How do you grip a surface that is both greasy and polar? On this DUF739 family protein, the site is a mostly helical patch where leucine and isoleucine lie among amides, serines and charges of both signs. A binder has to cover the hydrocarbon while replacing the hydrogen bonds that the polar groups would otherwise make with water.

The target sequence is: MSFDYSKLLGRIIEKYGSQQEFAKAMSLSEKILSEKLNSKAYWKQKDIDKAVELLDIDREKIGIYFFNKKVQKV

The starting binder, a nanobody, is: QVQLQESGGGLVQAGGSLRLSCTASGRTLSGYHMGWFRQAPGKEREFVATVTASGGKTDYADSVKGRFTISRDNAKNTVYLQMNSLKPEDTAVYYCAAYNIGPTDGGKGQTYWGQGTQVTVSS

The predicted pose of the binder on its target:
Amino acid sequence: MSFDYSKLLGRIIEKYGSQQEFAKAMSLSEKILSEKLNSKAYWKQKDIDKAVELLDIDREKIGIYFFNKKVQKV
Amino acid sequence: QVQLQESGGGLVQAGGSLRLSCTASGRTLSGYHMGWFRQAPGKEREFVATVTASGGKTDYADSVKGRFTISRDNAKNTVYLQMNSLKPEDTAVYYCAAYNIGPTDGGKGQTYWGQGTQVTVSS
Repeated sequence: MSFDYSKLLGRIIEKYGSQQEFAKAMSLSEKILSEKLNSKAYWKQKDIDKAVELLDIDREKIGIYFFNKKVQKV
Repeated sequence: QVQLQESGGGLVQAGGSLRLSCTASGRTLSGYHMGWFRQAPGKEREFVATVTASGGKTDYADSVKGRFTISRDNAKNTVYLQMNSLKPEDTAVYYCAAYNIGPTDGGKGQTYWGQGTQVTVSS
């Protein structure tokens, strides 16, 4: 199952200017952040909670940032 | 490696329109999400509009929805922001950005910013 993180990436760029700066704030390597954004690593509940706080995301909008399902057509 | 250049800013009266352009040089923007962001004096940078790398999805801040339209022309390596029904609160420096998610093998996500173009909306 893959999620579309394009809106989350846009919020990261808005608030932090780059993935590198956001990775530093999250205490994640850029590699791990990239894997999460590519759906190759899971977002733990604690990671989502920290990201939401750092990015000032309303709790009712968590779904559109973290649970926007990719549609894969074969 | 990619340089983004905004143009089309200026002074306009409330209710007026402007069209911003952002042209990339050096490399094609194929594969990048493109976005417009703005920053007014004393405020944090604010998302305005984005279009996905595929060009199939757009998104807008609630404050500009219905008034602003983002589009991209991949043949010209350019993204546009059509701004209609402008309001004084739209006054800001507008920045174009190109960004992607890095490859899954540990490569870096890239983000490029333009230098900004001033938009001033007088009442």

Every structure and every effect on binding here comes from a model's prediction, and none is measured. Residues are numbered sequentially along each chain, without an antibody numbering scheme.

At the start, the nanobody's framework residues Phe37, Phe47 and Trp113 cover the target around Ile13, Glu14 and Gly17. Its CDR2 loop reaches the target's Lys7, while CDR3 stretches from the target's Leu9 to Asn38. Each candidate mutates the incumbent, the best design so far, and is compared with it.

Does P103S retain, exceed or fall short of the starting design's predicted binding? Pro103, in CDR3, only grazes the target's Ser34 and Asn38. The candidate retains it, and the incumbent stays. The serine makes no lasting contact, so the proline ring seems dispensable.

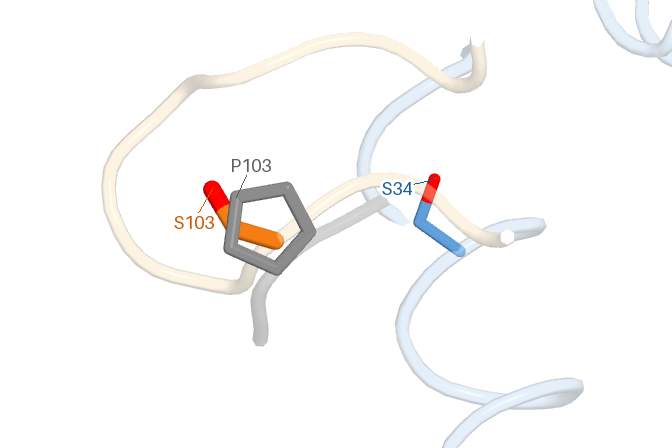
P103S beside the target's Ser34, with the old side chain gray, the new one orange and target residues blue. These views use one predicted model apiece and draw its polar contacts as dashes; the text follows the consensus of the predictions, so the two can differ.

Is a candidate with D59S, Y99R and G109D a poorer binder? In CDR2, Asp59 forms a salt bridge with the target's Lys7. In CDR3, Tyr99 rests on the target's Leu9, Gly10 and Ile13, and Gly109 brushes Gln19. Yes, it is predicted to be far poorer, and the model cannot place it reliably. Putting a charged arginine on a greasy patch is one plausible cause.

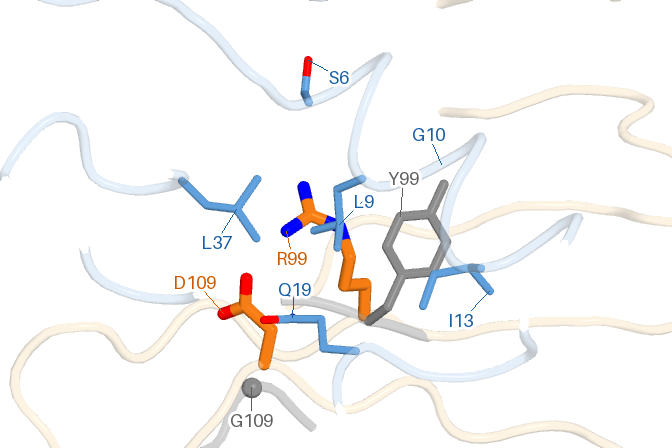
Y99R and G109D laid onto the earlier pose, near the target's Leu9, Ile13 and Gln19.

Is binding impaired by I101L, G106L and T111K, all in CDR3? Ile101 lies against the target's Leu9, Leu37 and Asn38, Gly106 skims Lys31, and Thr111 touches Ile13. Yes, predicted binding is badly impaired. No trustworthy complex emerges, so the contacts cannot say which mutation is responsible.

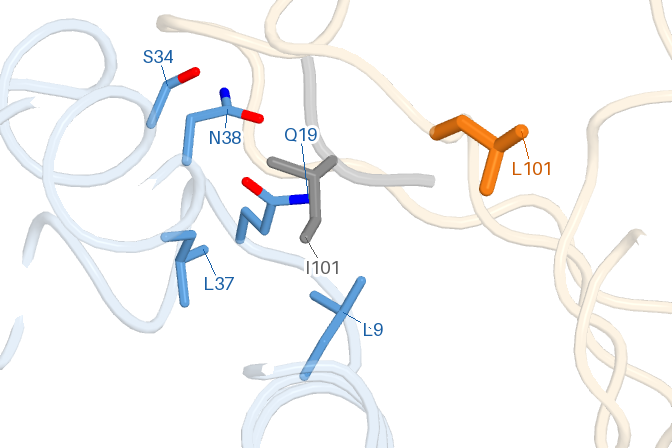
I101L laid onto the earlier pose, among the target's Leu9, Leu37 and Asn38.

Do T52A, T104P and G106R push affinity up or down? CDR2's Thr52 hardly reaches the target's Ser6, while CDR3's Thr104 leans on Asn38 and Lys40 and Gly106 skims Lys31. Neither direction, the model suggests, so none is kept. Pro104 takes over the threonine's contacts, Ala52 and Arg106 make no steady ones, and the binder's Gly107 gains a backbone hydrogen bond with the target's Lys31. These changes appear peripheral.

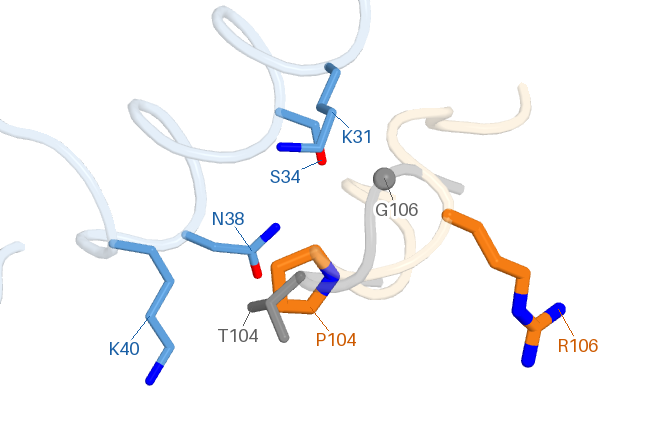
T104P and G106R with the target's Lys31, Asn38 and Lys40.

How do Y99F, I101T and G109A together compare with the incumbent? Tyr99 covers the target's Leu9, Gly10 and Ile13, Ile101 meets Leu9, Leu37 and Asn38, and Gly109 brushes Gln19. The candidate exceeds it in predicted binding and becomes the incumbent. Phe99 still covers Leu9 and Ile13, and Ala109 settles on Gln19. Thr101 keeps touching both leucines while hydrogen-bonding to Asn38 and, through its backbone, Ser34. Nearby, the binder's Thr111 shifts from Ile13 to Ser18, and its Asn100 loses a bond to Gln19. Threonine's pairing of methyl and hydroxyl plausibly suits this half-polar spot, though the credit cannot be divided.

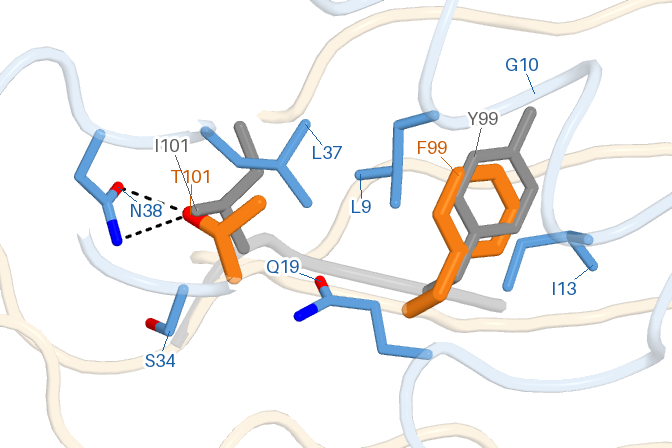
I101T and Y99F against the target's Leu9, Ile13, Ser34, Leu37 and Asn38.

Does P103S make this incumbent a poorer binder? Pro103 now has no steady contact with the target. No, the model makes it a better one, and the mutation is kept. Ser103 merely grazes the target's Ser34 and Asn38, but the binder's Thr101 trades its Leu37 contact for a backbone hydrogen bond to Gln19. Removing the ring may let the loop resettle. A mutation that was neutral earlier can help once its neighbors change.

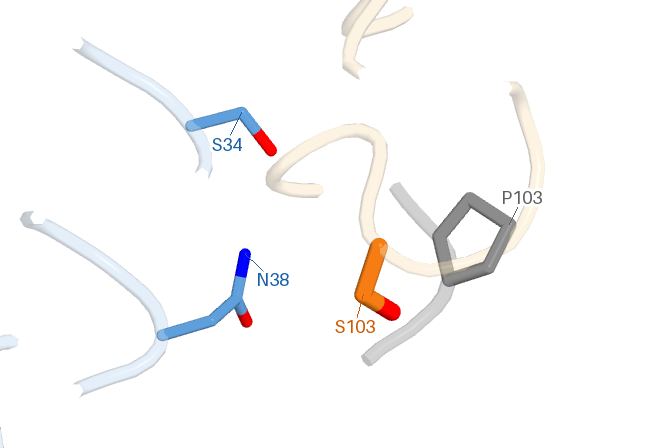
P103S near the target's Ser34 and Asn38.

Do F99V, G102S and S103N impair binding? Phe99 covers the target's Leu9 and Ile13, while Gly102 and Ser103 sit lightly by Ser34, the latter also by Asn38. Yes, severely in the prediction, which offers no credible pose. Valine may be too short to replace the ring, or the loop may need glycine's flexibility.

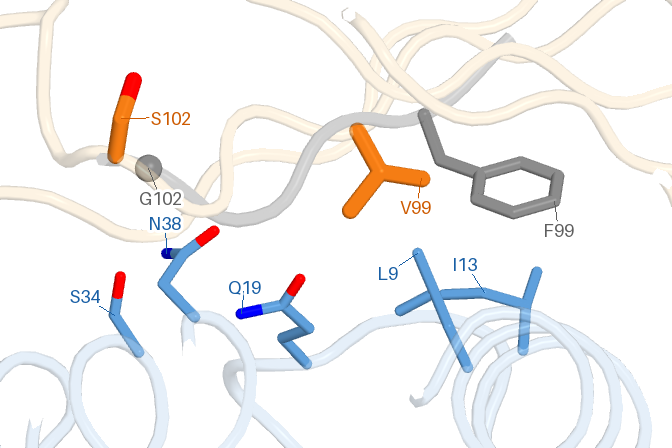
F99V and G102S with the target's Leu9, Ile13 and Ser34.

Which way do D59Y, S103H and A109H move affinity? Asp59 pairs with the target's Lys7, Ser103 grazes Ser34 and Asn38, and Ala109 rests on Gln19. Far down, by the model's reckoning, and the binding mode becomes uncertain. Each mutation swaps a small side chain for a ring, so crowding is a reasonable guess.

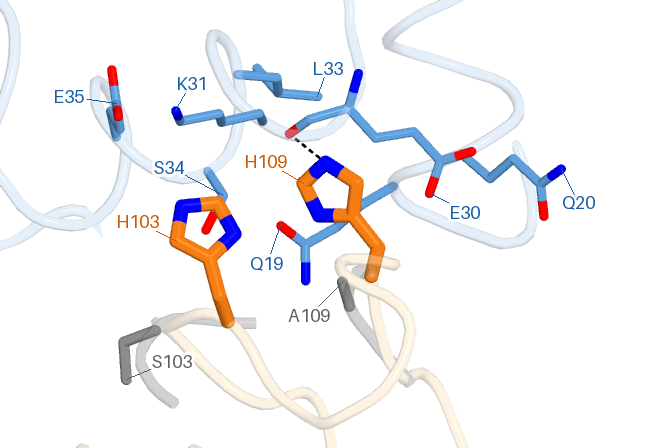
A109H and S103H near the target's Gln19, Glu30, Lys31 and Ser34.

Does T101H alone retain, exceed or fall short of the incumbent's binding? Thr101 hydrogen-bonds to the target's Asn38, and its backbone to Gln19 and Ser34. Predicted binding falls far short. His101 touches the target's Tyr5, Leu9, Leu37 and Asn38, keeps the Ser34 bond and adds one to Leu37's backbone. However, the threonine's bonds to Gln19 and Asn38 are gone, and the binder's His33 leaves Leu9. The ring probably disturbs a close fit, and its extra contacts do not compensate.

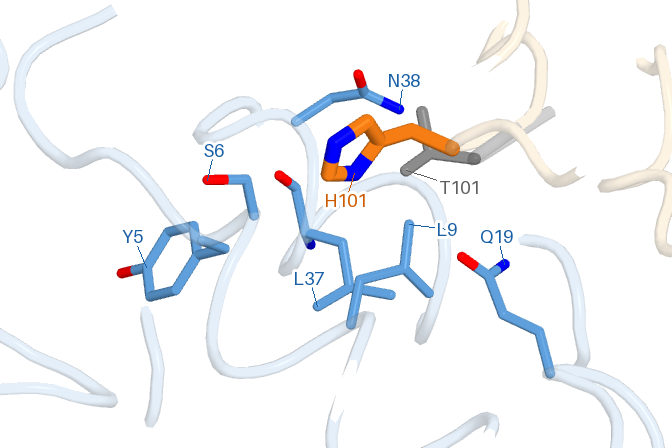
T101H among the target's Tyr5, Leu9, Gln19, Leu37 and Asn38.

Do T101S, G102Q and T111V give a poorer binder? Thr101 bonds to the target's Gln19, Ser34 and Asn38, Gly102 skims Ser34, and Thr111 lies on Ser18. Yes, a much poorer one is predicted, with no dependable pose to inspect. Losing the methyl at 101 or the glycine at 102 could each unsettle the loop.

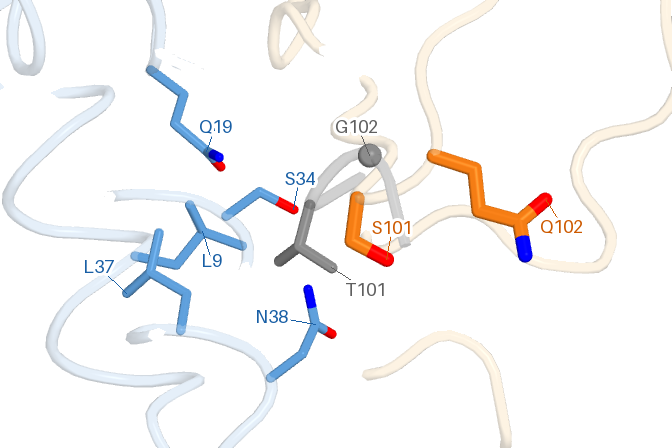
T101S and G102Q laid onto the earlier pose, near the target's Leu9, Ser34 and Asn38.

Is binding impaired by K57S, T58L and D59N in CDR2? Lys57 and Asp59 form salt bridges with the target's Asp4 and Lys7, respectively, and Thr58 has no steady contact. Not at all: predicted binding is enhanced, and this candidate becomes the incumbent. Ser57 hydrogen-bonds to Asp4, Asn59 hydrogen-bonds to Ser6 while lying against Lys7, and Leu58 stays clear of the target. Exposed salt bridges often contribute little, since water competes for both charges, so short neutral partners may serve better here. No mutation is isolated, though.

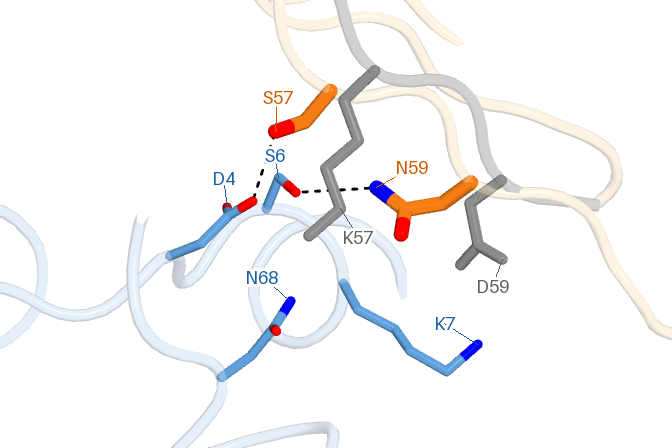
K57S and D59N with the target's Asp4, Ser6 and Lys7.

Do G102R, S103Y and A109N raise or lower affinity? Gly102 and Ser103 lightly touch the target around Ser34, and Ala109 sits on Gln19. They lower it sharply in the model. Tyr103 reaches the target's Glu30, Lys31 and Ser34, but Arg102 gains little and Asn109 leaves Gln19. The binder also loses Thr101's bond to Gln19 and Glu44's salt bridge with Lys15, which suggests that the added bulk shifts the whole fit.

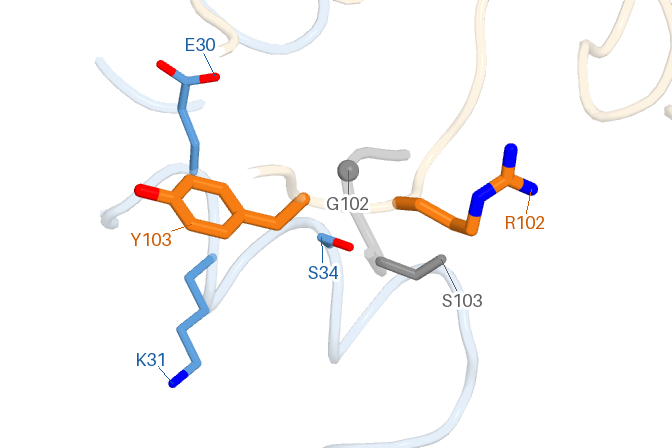
S103Y and G102R by the target's Glu30, Lys31 and Ser34, with the old binder laid onto the new pose.

Can N59Y, S103T and A109V match or exceed the incumbent? Asn59 engages the target's Ser6 and Lys7, Ser103 grazes Ser34 and Asn38, and Ala109 rests on Gln19. Their predicted binding falls well short. Tyr59 hydrogen-bonds to the target's Asp4 and Asn68, Val109 adds a backbone bond to Gln20, and Thr103 just brushes Asn38. Those gains may be outweighed by the loss of the binder's bonds from Asn59 to Ser6, Thr101 to Gln19 and Lys108 to Glu30.

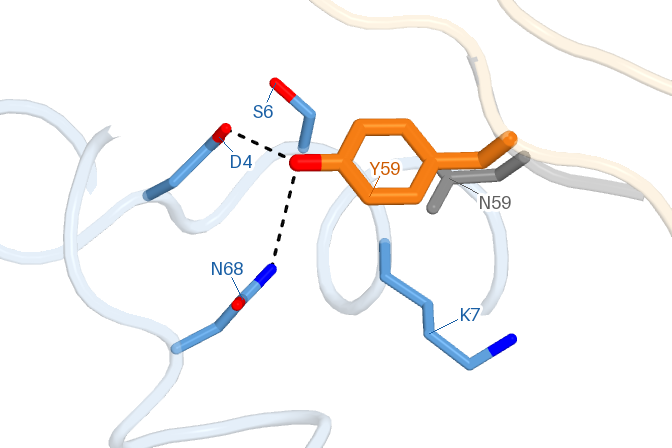
N59Y with the target's Asp4, Ser6, Lys7 and Asn68.

Is a candidate with T52D, N59T and G102R a poorer binder? Thr52 skims the target's Ser6, Asn59 bonds to it and touches Lys7, and Gly102 skims Ser34. Yes, far poorer by prediction. Asp52 and Arg102 add no real contact, and Thr59 keeps Lys7 but drops the Ser6 bond. The binder's Thr101 again loses Gln19, as Asn100 picks it up. Both candidates with Arg102 show this switch, hinting that it reshapes the loop.

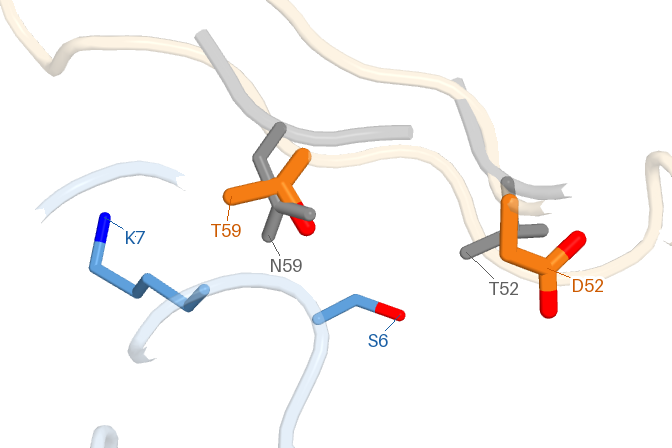
N59T and T52D near the target's Ser6 and Lys7.

Do the conservative-looking T101S, G107N and K108R impair binding? Thr101 touches the target's Leu9 alongside its hydrogen bonds, Gly107 skims Glu30, Lys31 and Ser34, and Lys108 pairs with Glu30. Yes, the predicted loss is large. Ser101 keeps the hydrogen bonds and Arg108 keeps the salt bridge, but Ser101 no longer touches Leu9, and Asn107 finds no steady partner. The missing methyl or the lost glycine may be the cause.

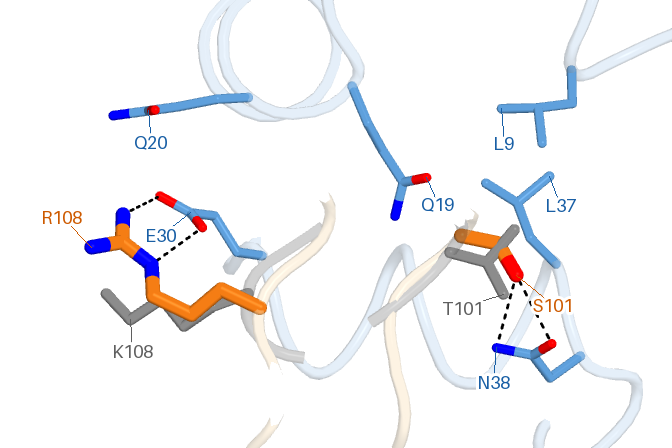
T101S and K108R with the target's Leu9, Gln19, Glu30 and Asn38.

Does affinity go up or down with T52V, G106P and A109K? Thr52 and Gly106 scarcely meet the target's Ser6 and Lys31, and Ala109 lies on Gln19. Predicted affinity drops steeply, and no convincing pose remains. Positions 52 and 106 tolerated other changes earlier, so the long lysine is a suspect, although proline could also distort the loop.

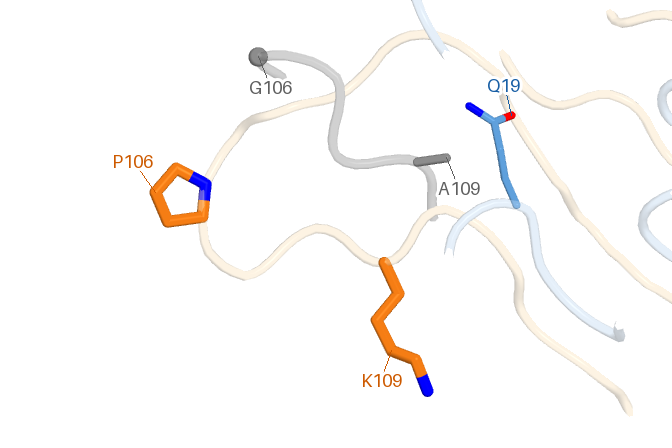
A109K and G106P laid onto the earlier pose, near the target's Gln19.

Do S54G, S103Y and K108E retain, exceed or fall short of the incumbent's binding? Ser54, in CDR2, has no steady contact, Ser103 grazes the target's Ser34 and Asn38, and Lys108 pairs with Glu30. They fall short in the prediction. Gly54 stays out of contact and Tyr103 spreads over the target's Ser34, Glu35, Asn38 and Lys40, while Glu108 hardly touches Glu30. Turning an attraction into a like-charge repulsion is the likeliest cost.

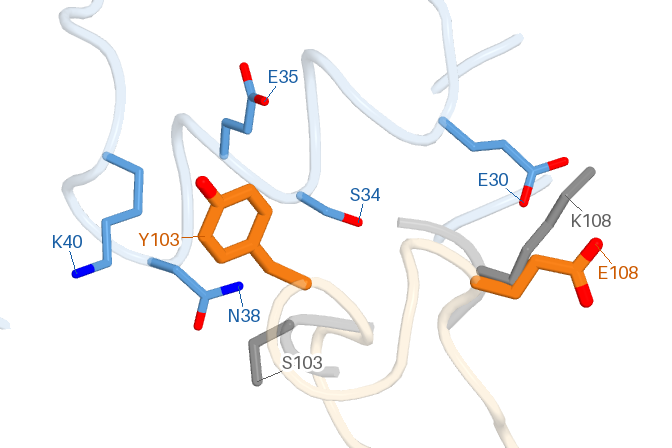
S103Y and K108E with the target's Glu30, Ser34, Glu35, Asn38 and Lys40.

Do T50Q, S57Y and G107S make a poorer binder? CDR2's Thr50 brushes the target's Ser6 and Gly10, Ser57 hydrogen-bonds to Asp4, and Gly107 skims Glu30, Lys31 and Ser34. Yes, the model expects a far poorer one. Gln50 bonds to Ser6's backbone, but the binder's Asn59 loses its own Ser6 bond, Tyr57 only grazes Asp4, and Ser107 makes no lasting contact. The larger side chains probably disrupt CDR2's hydrogen bonding.

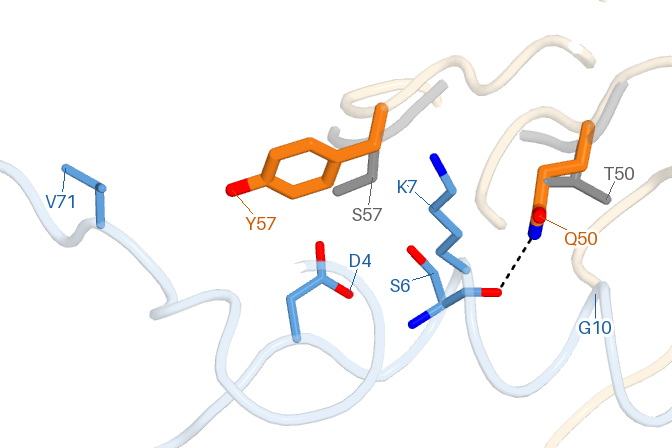
T50Q and S57Y near the target's Asp4, Ser6 and Gly10.

The best design overall carries K57S, T58L, D59N, Y99F, I101T, P103S and G109A. It is predicted to bind far better than the start, with a confidently modelled interface.

Its sequence is: QVQLQESGGGLVQAGGSLRLSCTASGRTLSGYHMGWFRQAPGKEREFVATVTASGGSLNYADSVKGRFTISRDNAKNTVYLQMNSLKPEDTAVYYCAAFNTGSTDGGKAQTYWGQGTQVTVSS

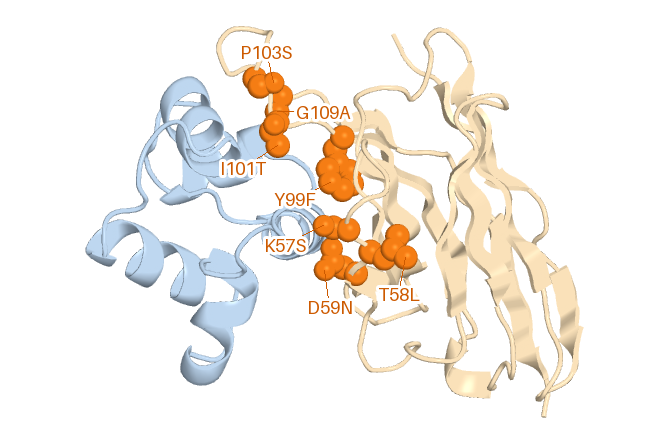
The final complex, with the target pale blue, the binder pale orange and side chains that differ from the start as orange spheres.

So what does this target want? The predictions favor an aromatic ring at binder position 99 over the target's Leu9 and Ile13, with His33 also on Leu9. The framework's Phe37, Arg45, Phe47 and Trp113 hold the target around Ile13, Glu14 and Gly17, and Glu44 pairs with Lys15, though none of these is tested by mutation. At 101 the predictions favor threonine, which touches Leu9 while bonding to Gln19, Ser34 and Asn38. Around it they prefer small residues: serine at 103, alanine at 109 against the target's Gln19, and glycines at 102 and 107. They also favor lysine at 108 opposite the target's Glu30, and short, neutral, polar side chains at 57 and 59 for its Asp4, Ser6 and Lys7.

The clearest thing to avoid is histidine at 101. Bulk at 57, 59, 102, 103 or 109, a charge at 99 and an acid at 108 also accompany predicted losses, but always alongside other mutations. On this surface, the predictions favor a close fit with well-placed hydrogen bonds over larger side chains that simply touch more of the target.